# Designing a minibinder against a Hymenobacter DUF3168 domain-containing protein

Target sequence: MPDQPPLDSGAARIFAYLEDVVKRYSPIAHFQIGYPDEQAGAGNTPYPQVFLEAEMQIGEERPGLDTYQVALHVLSLPAEHGTNEGTRLQAGILATTGGYVEELVEILRLEEELTDVKKVSAVSLTDVSTDQASGWRVEISFTYPSAVNREALWSRYTPA

Starting minibinder: HSASDPGENVIQIKIDDDLNVTLKSEPGDRAEMVADVRAKIAGNPELTRLFDAVVDASEGDALLSTIAEALLPFLDAVEEAKENQ

This is the structural model for those sequences.
């Protein structure tokens, strides 16, 4: 049986690339991809960590070039709640994780794998999962070439 | 309130009559939050000045770290105000 060329996916390449970037960024101890309602603290995942939402928004800038928007949570452990000392520790966590966000965005801009990288929004997070993590949910947009394998196309589609 | 509204950094601050401050990440009316905090710290010019710095840091394209770090001097001053009653 001759091998069929594999399907290729821009989204799969982007997930792999973002995982690689985060793993090469030394302040972050753990990376995972998933859906926010499944973002359970396993009790053993180290912090600081990045959670990449598996849901993307994908559009087309022009034929051959797609637009993407992803959301990252950059999280660290924890402040006590209900006291001013706990709130102060939480503000420090927001400052530190905000710095991680800013550096990660700059890394994405410098590496040129993605183009037109923009931080679209940032929202602070508190009490994330059973770990009670704090940090930021950041939406990042960029463009990336279409991953369609034109040779593989004709192995799957018969033109008229 | 929409997930597609860009550019608003939302740190919600609540302060009670005993000068306990909490941070929330839920959506809320920023102008209403600011007015509520200002009412609670009225009569303390140092707290008012430091809170105004937090408000200023949260506008425009300020860095996330800058916004959060502006909170630290305010929170320190609130704790000092509690101790010096």
């Amino acid at each position: 049986m001759p091998d069929q060329p594999p399907l290729d996916s821009g989204a799969a390449r982007i997930f792999a690339y973002l995982e690689d970037v985060v793993k090469r960024y030394s302040p972050i101890a753990h990376f995972q991809i998933g859906y926010p309602d499944e973002q359970a603290g396993a009790g053993n995942t180290p912090y600081p960590q990045v959670f990449l939402e598996a849901e993307m928004q994908i559009g087309e800038e022009r034929p051959g070039l797609d637009t993407y928007q992803v959301a990252l949570h950059v999280l660290s452990l924890p402040a006590e709640h209900g006291t001013n000392e706990g709130t102060r520790l939480q503000a420090g966590i927001l400052a530190t994780t905000g710095g991680y966000v800013e550096e990660l965005v700059e890394i994405l801009r410098l590496e040129e794998e993605l183009t037109d990288v923009k931080k679209v929004s940032a929202v602070s997070l508190t009490d994330v999962s059973t770990d009670q993590a704090s940090g930021w949910r950041v939406e990042i947009s960029f463009t990336y070439p279409s991953a369609v394998n034109r040779e593989a196309l004709w192995s799957r589609y018969t033109p008229a | 309130h929409s997930a597609s509204d860009p550019g608003e950094n939302v740190i919600q601050i609540k302060i009670d009559d005993d000068l306990n401050v909490t941070l929330k990440s839920e959506p809320g009316d920023r102008a209403e939050m600011v007015a509520d905090v200002r009412a609670k710290i009225a009569g303390n010019p140092e707290l008012t000045r430091l809170f105004d710095a937090v408000v200023d840091a949260s506008e425009g394209d300020a860095l996330l770290s800058t916004i959060a770090e502006a909170l630290l001097p305010f929170l320190d001053a609130v704790e000092e105000a509690k101790e010096n009653q």

All structures and binding changes described here are computer predictions, not laboratory measurements.

## Helix 3 and its neighbouring loops

The first substitution is Ser65→Asp, early in the binder's helix 3, where serine packs against target Ala95 and hydrogen-bonds to target Glu102 through both backbone and side chain. The variant is predicted to bind more tightly than the starting design and becomes the running best. Aspartate gives up those bonds and rests against target Ala95 and Gly99, while binder Ile11 gains contact with target Leu94. Binder Glu79 also no longer lies near the like charge of target Glu85, so a small resettling of the binder may explain the gain.

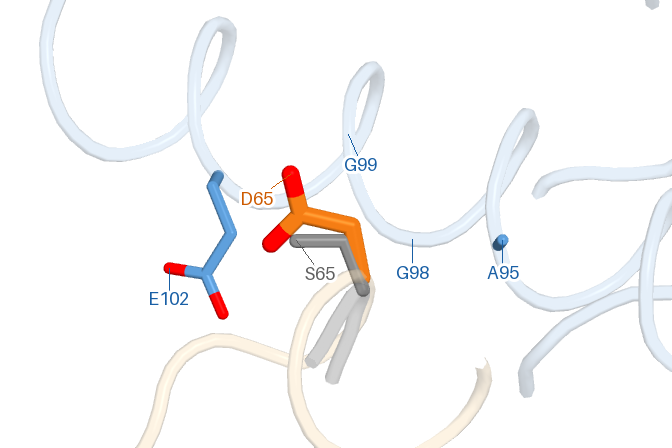
Ser65→Asp near target Ala95, Gly98, Gly99 and Glu102, with the old side chain gray, the new one orange and target residues blue. The close-ups each come from a single predicted structure, whose polar contacts are dashed; the text follows the consensus of the predictions, so the two can differ.

Next come Ser25→Arg, Leu63→Ile and Glu79→Arg together. The binder's serine grazes target Thr126, its leucine packs against target Glu102, and its glutamate hydrogen-bonds to target Asn84. Relative to the running best, the set is predicted to diminish binding sharply, and no reliable complex emerges. Long, charged arginines may be hard to accommodate, but the three effects cannot be separated.

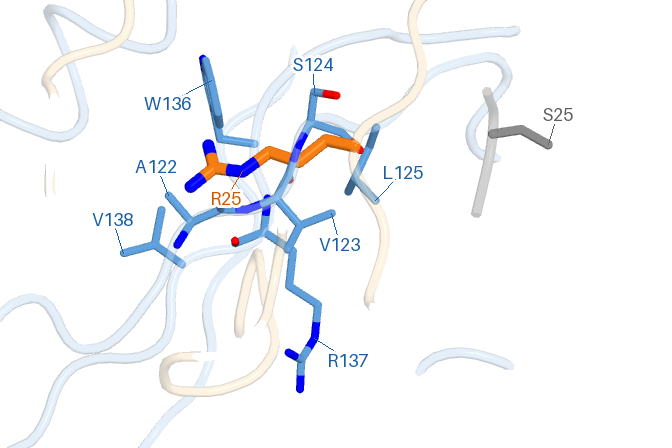
Ser25→Arg, overlaid on the earlier pose, near target Ser124, Leu125 and Trp136.

Glu80→Asp shortens a helix 3 side chain that has no consistent contact with the target. This variant is predicted to bind far more weakly, with its placement uncertain. Aspartate favors helices less than glutamate does, but the contacts offer no explanation.

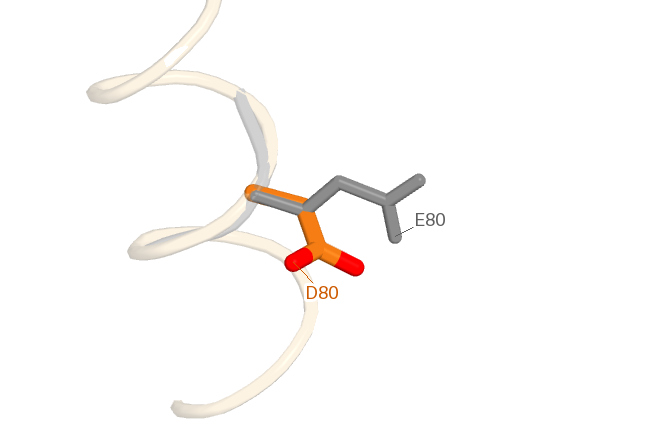
Glu80→Asp, overlaid on the earlier pose, with no target residue close enough to draw.

Lys82→Gln removes a positive charge from the same helix, where lysine only brushes target Asn84. The change is predicted to diminish binding greatly and leaves no dependable pose. The charge may matter, although so light a contact hardly accounts for the loss.

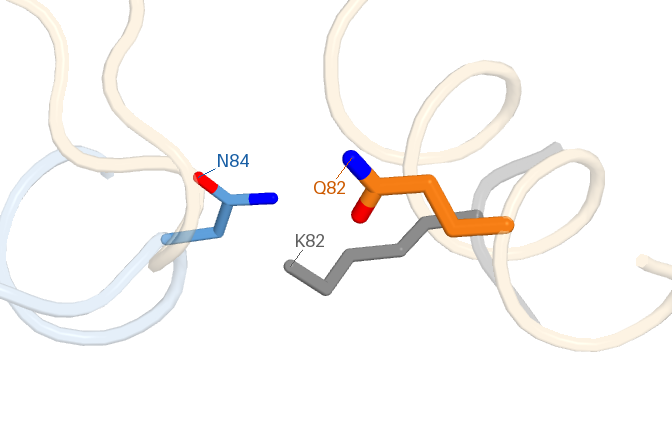
Lys82→Gln, overlaid on the earlier pose, beside target Asn84.

## Strand 2, the N-terminal loop and adjoining helix positions

Leu19→Ala and Leu72→Ala trim two binder leucines. The first, in strand 2, hydrogen-bonds through its backbone to target Asn84; the second, in helix 3, packs against target Ala91. The pair is predicted to bind much more weakly than the running best, without a settled pose. Alanine can still make a backbone bond, so lost hydrophobic bulk, at the interface or within the binder, is the likelier cause.

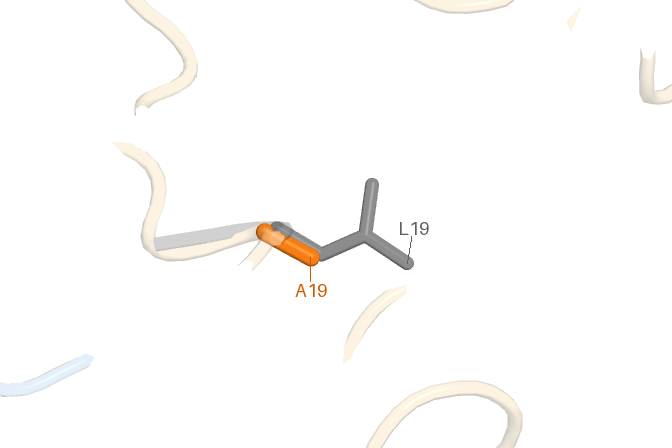
Leu19→Ala, overlaid on the earlier pose, with no target residue near enough to show.

Asn9→Ile is paired with Val21→Ser. The binder's loop asparagine hydrogen-bonds to the backbone of target Ala122, and the valine's backbone bonds to target Asn84 and Thr87. Together they are predicted to diminish binding severely, and the binder cannot be placed reliably. Isoleucine has no side-chain hydrogen-bonding group and serine supports a strand less well than valine, so either could contribute.

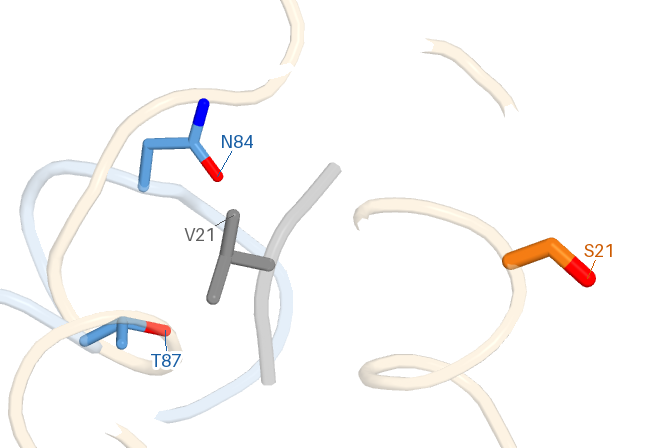
Val21→Ser, overlaid on the earlier pose, near target Asn84 and Thr87.

Another variant combines Leu23→Tyr with the reversion Asp65→Ser. Binder Leu23 packs against target Thr87, Gln90 and Thr126, with a backbone bond to the last, while binder Asp65 lies against target Ala95 and Gly99. It is predicted to bind far more weakly and has no trustworthy pose. Since the starting design docks with Ser65, suspicion falls on the bulky tyrosine.

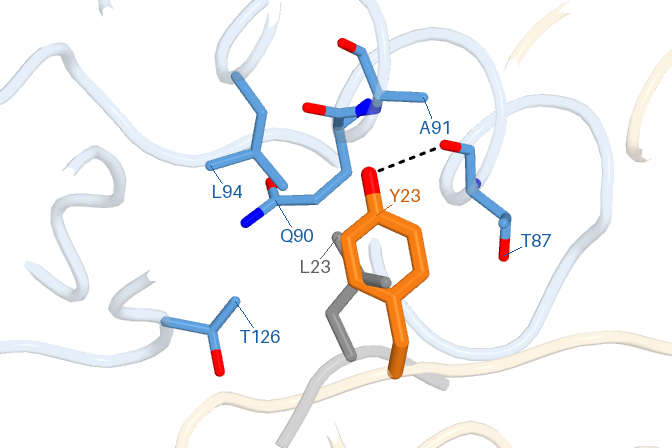
Leu23→Tyr among target Thr87, Gln90, Ala91, Leu94 and Thr126.

Glu8→Thr, Val10→Trp and Leu72→Val arrive together. Binder Glu8 skims target Ser121, Ala122 and Val123, binder Val10 pairs backbone to backbone with target Ala122 and Ser124, and binder Leu72 packs against target Ala91. The trio is predicted to diminish binding heavily, leaving the complex undefined. Tryptophan might disrupt the backbone pairing, or valine might suit the helix poorly; neither is tested alone.

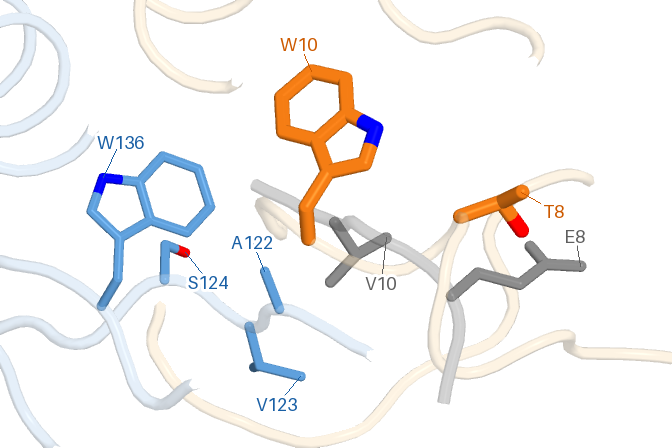
Val10→Trp and Glu8→Thr near target Ala122, Val123, Ser124 and Trp136.

Lys82→Ser puts a small polar residue in place of the binder lysine that grazes target Asn84. The variant is predicted to bind much more weakly, with no credible pose. As with glutamine, a positive charge is lost, but the contacts do not reveal why that would matter.

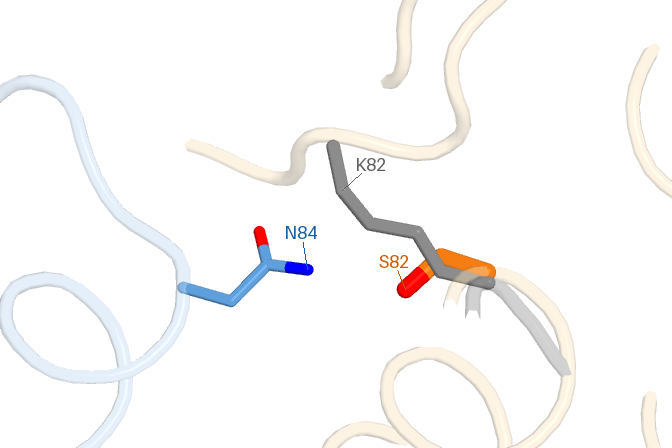
Lys82→Ser, overlaid on the earlier pose, next to target Asn84.

Ile11→Leu now accompanies Leu23→Tyr. The binder's isoleucine packs against target Leu94, Ser124 and Trp136, and its leucine against target Thr87, Gln90 and Thr126. This combination is predicted to bind far more weakly than the running best, and its docking is unresolved. Both Tyr23 variants fare alike, which suggests crowding against the target helix, though neither isolates the tyrosine.

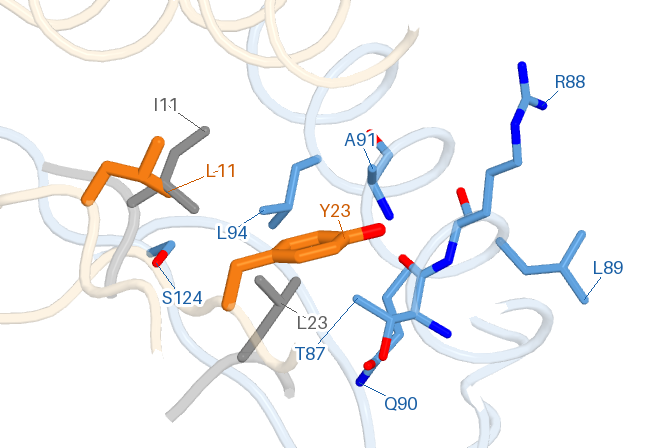
Leu23→Tyr and Ile11→Leu, overlaid on the earlier pose, near target Thr87, Gln90, Ala91, Leu94 and Ser124.

## Along the target helix

Leu64→Glu and Glu69→Lys both alter the binder's helix 3. Leucine packs against target Gly98, Val101, Ala122 and Trp136 and bonds through its backbone to target Glu102, whereas glutamate barely reaches target Ala95. The pair is predicted to diminish binding and is set aside. Neither new residue keeps a steady contact, and binder Ile11 loses target Trp136. A plausible cause is the acid at position 64, facing a largely nonpolar patch beside the negative Glu102 of the target.

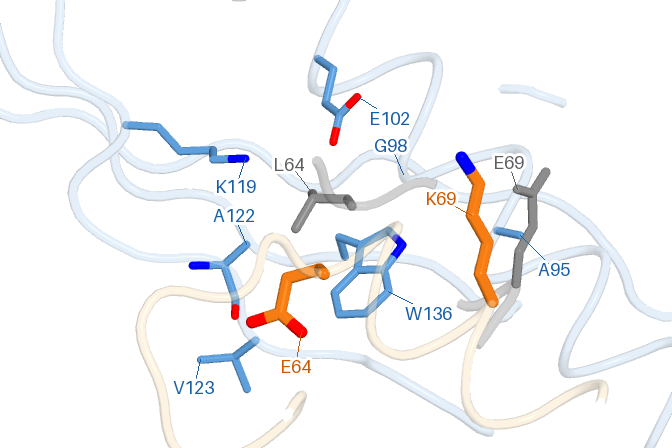
Leu64→Glu and Glu69→Lys near target Ala95, Gly98, Glu102, Ala122 and Trp136.

Glu8→Phe and Glu79→Asn remove two binder acids, one lightly touching target Ser121 to Val123 and the other hydrogen-bonded to target Asn84. The variant is predicted to bind far more tightly and becomes the running best. Asn79 keeps the hydrogen bond and also packs against target Asn84, while Phe8 makes no steady contact. Binder Leu23 trades target Gln90 for Ala91, and binder Ser25 gains a bond to the backbone of target Ser124. A compact, neutral amide may suit the spot beside target Asn84 and Glu85, but the credit belongs to the pair.

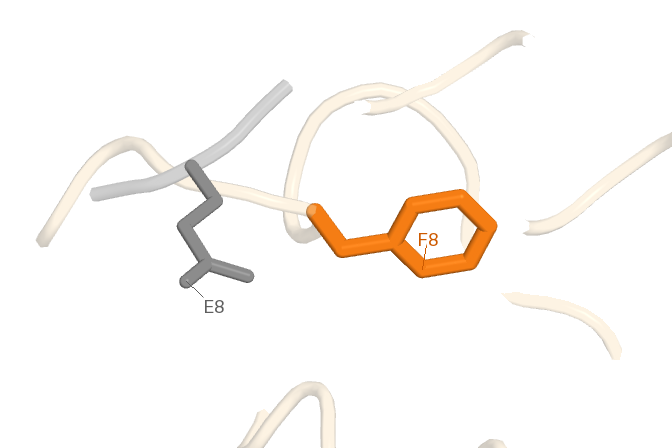
Glu8→Phe, with the old binder overlaid on the new pose and no target residue close enough to draw.

Ala68→Gly deletes the binder methyl group that packs against target Leu94 and Ala95. It is predicted to bind more weakly than the new running best. Glycine only brushes those residues and target Ala91, and binder Ser25 loses its side-chain bond to target Thr126. The methyl probably fills a small space while stabilizing helix 3.

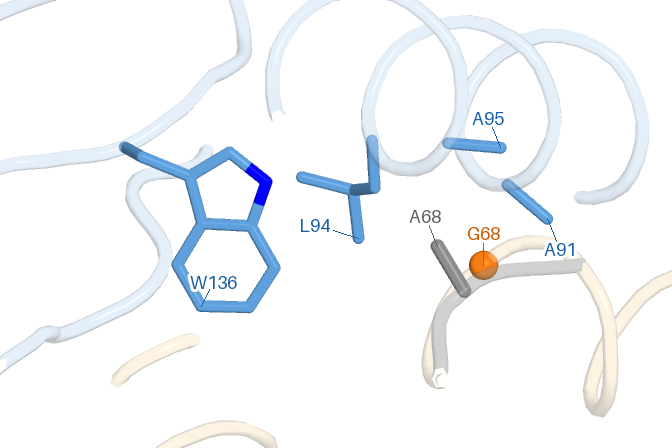
Ala68→Gly facing target Ala91, Leu94, Ala95 and Trp136.

Ala68→Ser instead adds a hydroxyl to that same contact with target Leu94 and Ala95. This is predicted to diminish binding greatly. Serine packs against target Ala95 and hydrogen-bonds to its backbone, but no longer packs against Leu94, and binder Ile11 loses target Trp136. A new hydrogen bond apparently cannot compensate for disturbing a snug nonpolar fit.

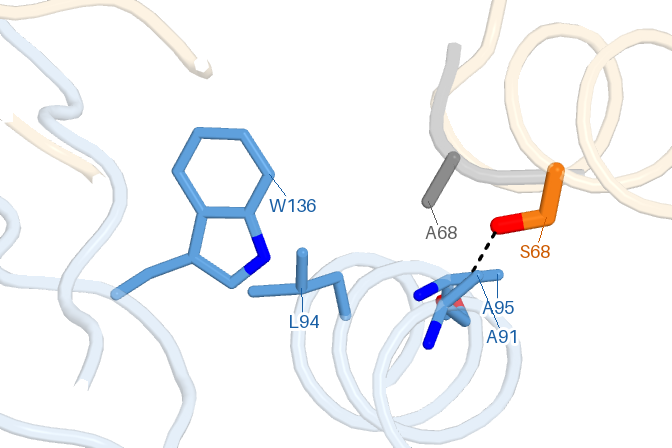
Ala68→Ser facing target Ala91, Leu94, Ala95 and Trp136.

## The edge of the target sheet and nearby contacts

Thr22→Leu, Lys24→Glu and Leu63→Gly are made together. Binder Thr22 grazes target Thr87, binder Lys24 grazes target Ser124 and Thr126, and binder Leu63 packs against target Glu102. The set is predicted to boost binding and is carried forward as the running best. All three new residues touch those partners only lightly, but binder Val21 now packs against target Asn84 and binder Leu23 regains target Gln90. The benefit may come indirectly, from better seating of strand 2, and cannot be assigned to one substitution.

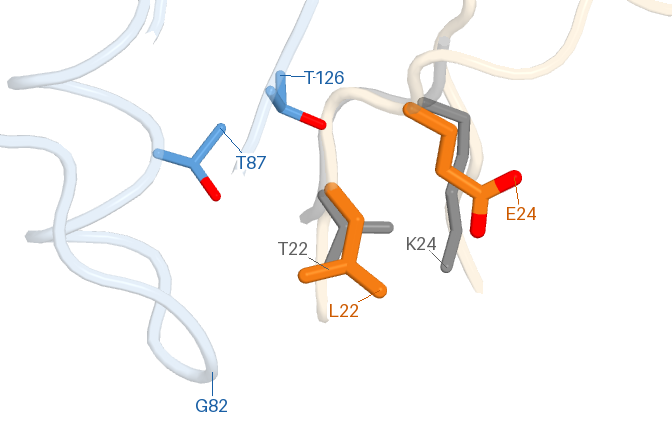
Lys24→Glu and Thr22→Leu near target Gly82, Thr87 and Thr126.

Asn9→Ala, Ile11→Leu and Lys82→Arg follow. Binder Ile11 packs against target Trp136, while binder Asn9 brushes target Ala122 and Val123 and binder Lys82 brushes target Asn84. This variant is predicted to bind more weakly than the running best. Ala9 just reaches target Ala122, Leu11 merely skims target Leu94 and Ser124, and Arg82 has no steady partner; binder Asn79 also loses its bond to target Asn84. Isoleucine's branching may fit the tryptophan better, though the other substitutions could share the blame.

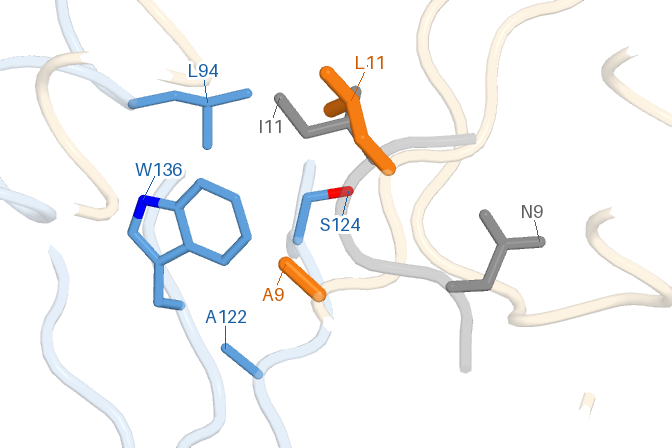
Ile11→Leu and Asn9→Ala near target Leu94, Ala122, Ser124 and Trp136.

Asn9→Ser and Ile11→His revisit the binder loop, where asparagine lightly touches target Ala122 and Val123 and isoleucine rests on target Trp136. They are predicted to diminish binding steeply, and no convincing pose remains. Histidine's polar ring may be a poor replacement for a hydrocarbon contact, though serine's part is unknown.

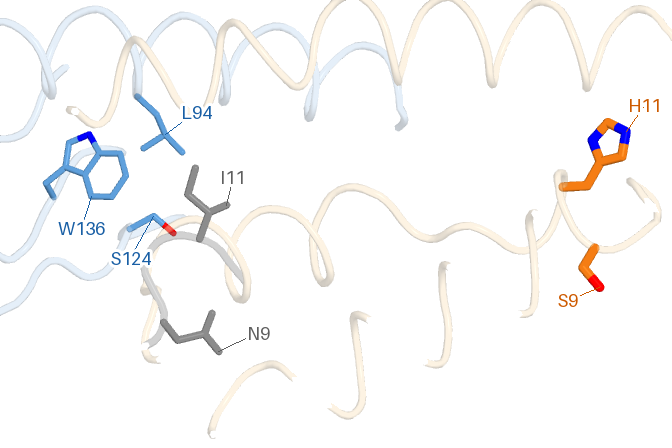
Ile11→His and Asn9→Ser, overlaid on the earlier pose, near target Leu94, Ser124 and Trp136.

Ile11→Gln and Leu23→Asn replace two hydrophobic binder residues with amides. The isoleucine packs against target Trp136; the leucine packs against target Thr87, Gln90 and Ala91 and bonds through its backbone to target Thr126. The variant is predicted to bind far more weakly, with no reliable placement. Burying amides costs them their water contacts, probably with little in return here.

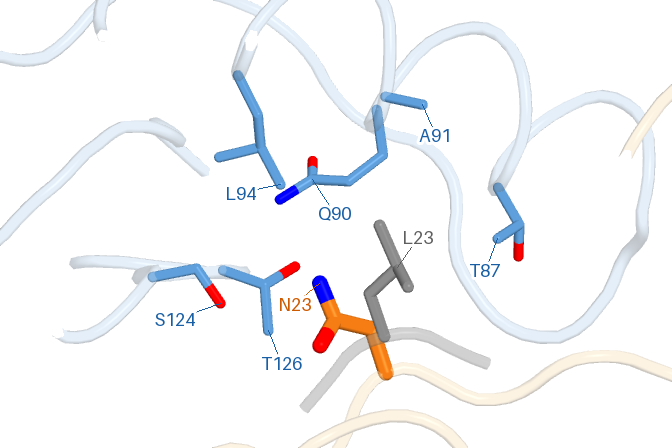
Leu23→Asn among target Thr87, Gln90, Ala91, Leu94, Ser124 and Thr126.

## What the target wants

The best design overall carries Glu8→Phe, Thr22→Leu, Lys24→Glu, Leu63→Gly, Ser65→Asp and Glu79→Asn. It is predicted to bind far more tightly than the starting design, through a confidently modelled interface.

Final sequence: HSASDPGFNVIQIKIDDDLNVLLESEPGDRAEMVADVRAKIAGNPELTRLFDAVVDASEGDAGLDTIAEALLPFLDAVNEAKENQ

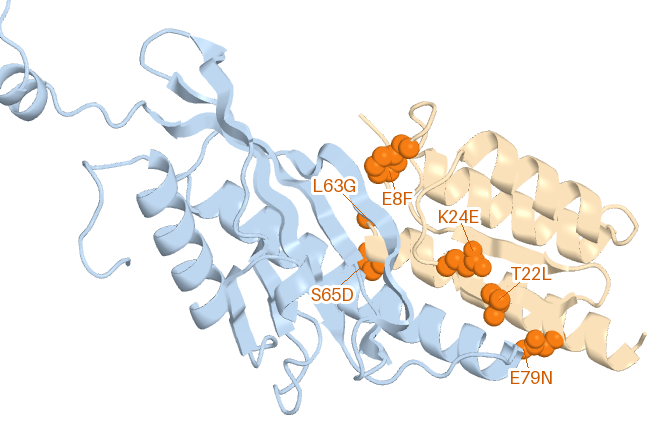
The whole final complex, with the target pale blue, the binder pale orange and side chains that differ from the start as orange spheres.

The predictions favor nonpolar side chains fitted closely to the target's helix and adjoining sheet. Binder Leu64 covers target Gly98, Val101, Ala122 and Trp136, and binder Val10 and Ile11 also pack against that tryptophan. Binder Ala68 sits on target Leu94 and Ala95, where both glycine and serine fare worse. Binder Leu23, Leu71, Leu72 and Leu75 cover the target stretch from Thr87 to Ala91.

Polar contacts frame this core. The binder's backbone bonds to target Ser124 at Val10, to target Asn84 at Leu19 and Val21, and to target Thr126 at Leu23. Binder Ser25 also bonds to target Thr126, and binder Asp76 forms a salt bridge with target Arg88. Aspartate is favored over serine at binder position 65, and Asn79 beside target Asn84 is favored in combination with Phe8.

The predictions argue against polar or charged replacements at binder positions 11, 23 and 64, tyrosine at 23 and smaller residues at 72, though all of that evidence comes from combined substitutions. They also favor keeping binder Glu80 and Lys82, whose importance the contacts leave unexplained.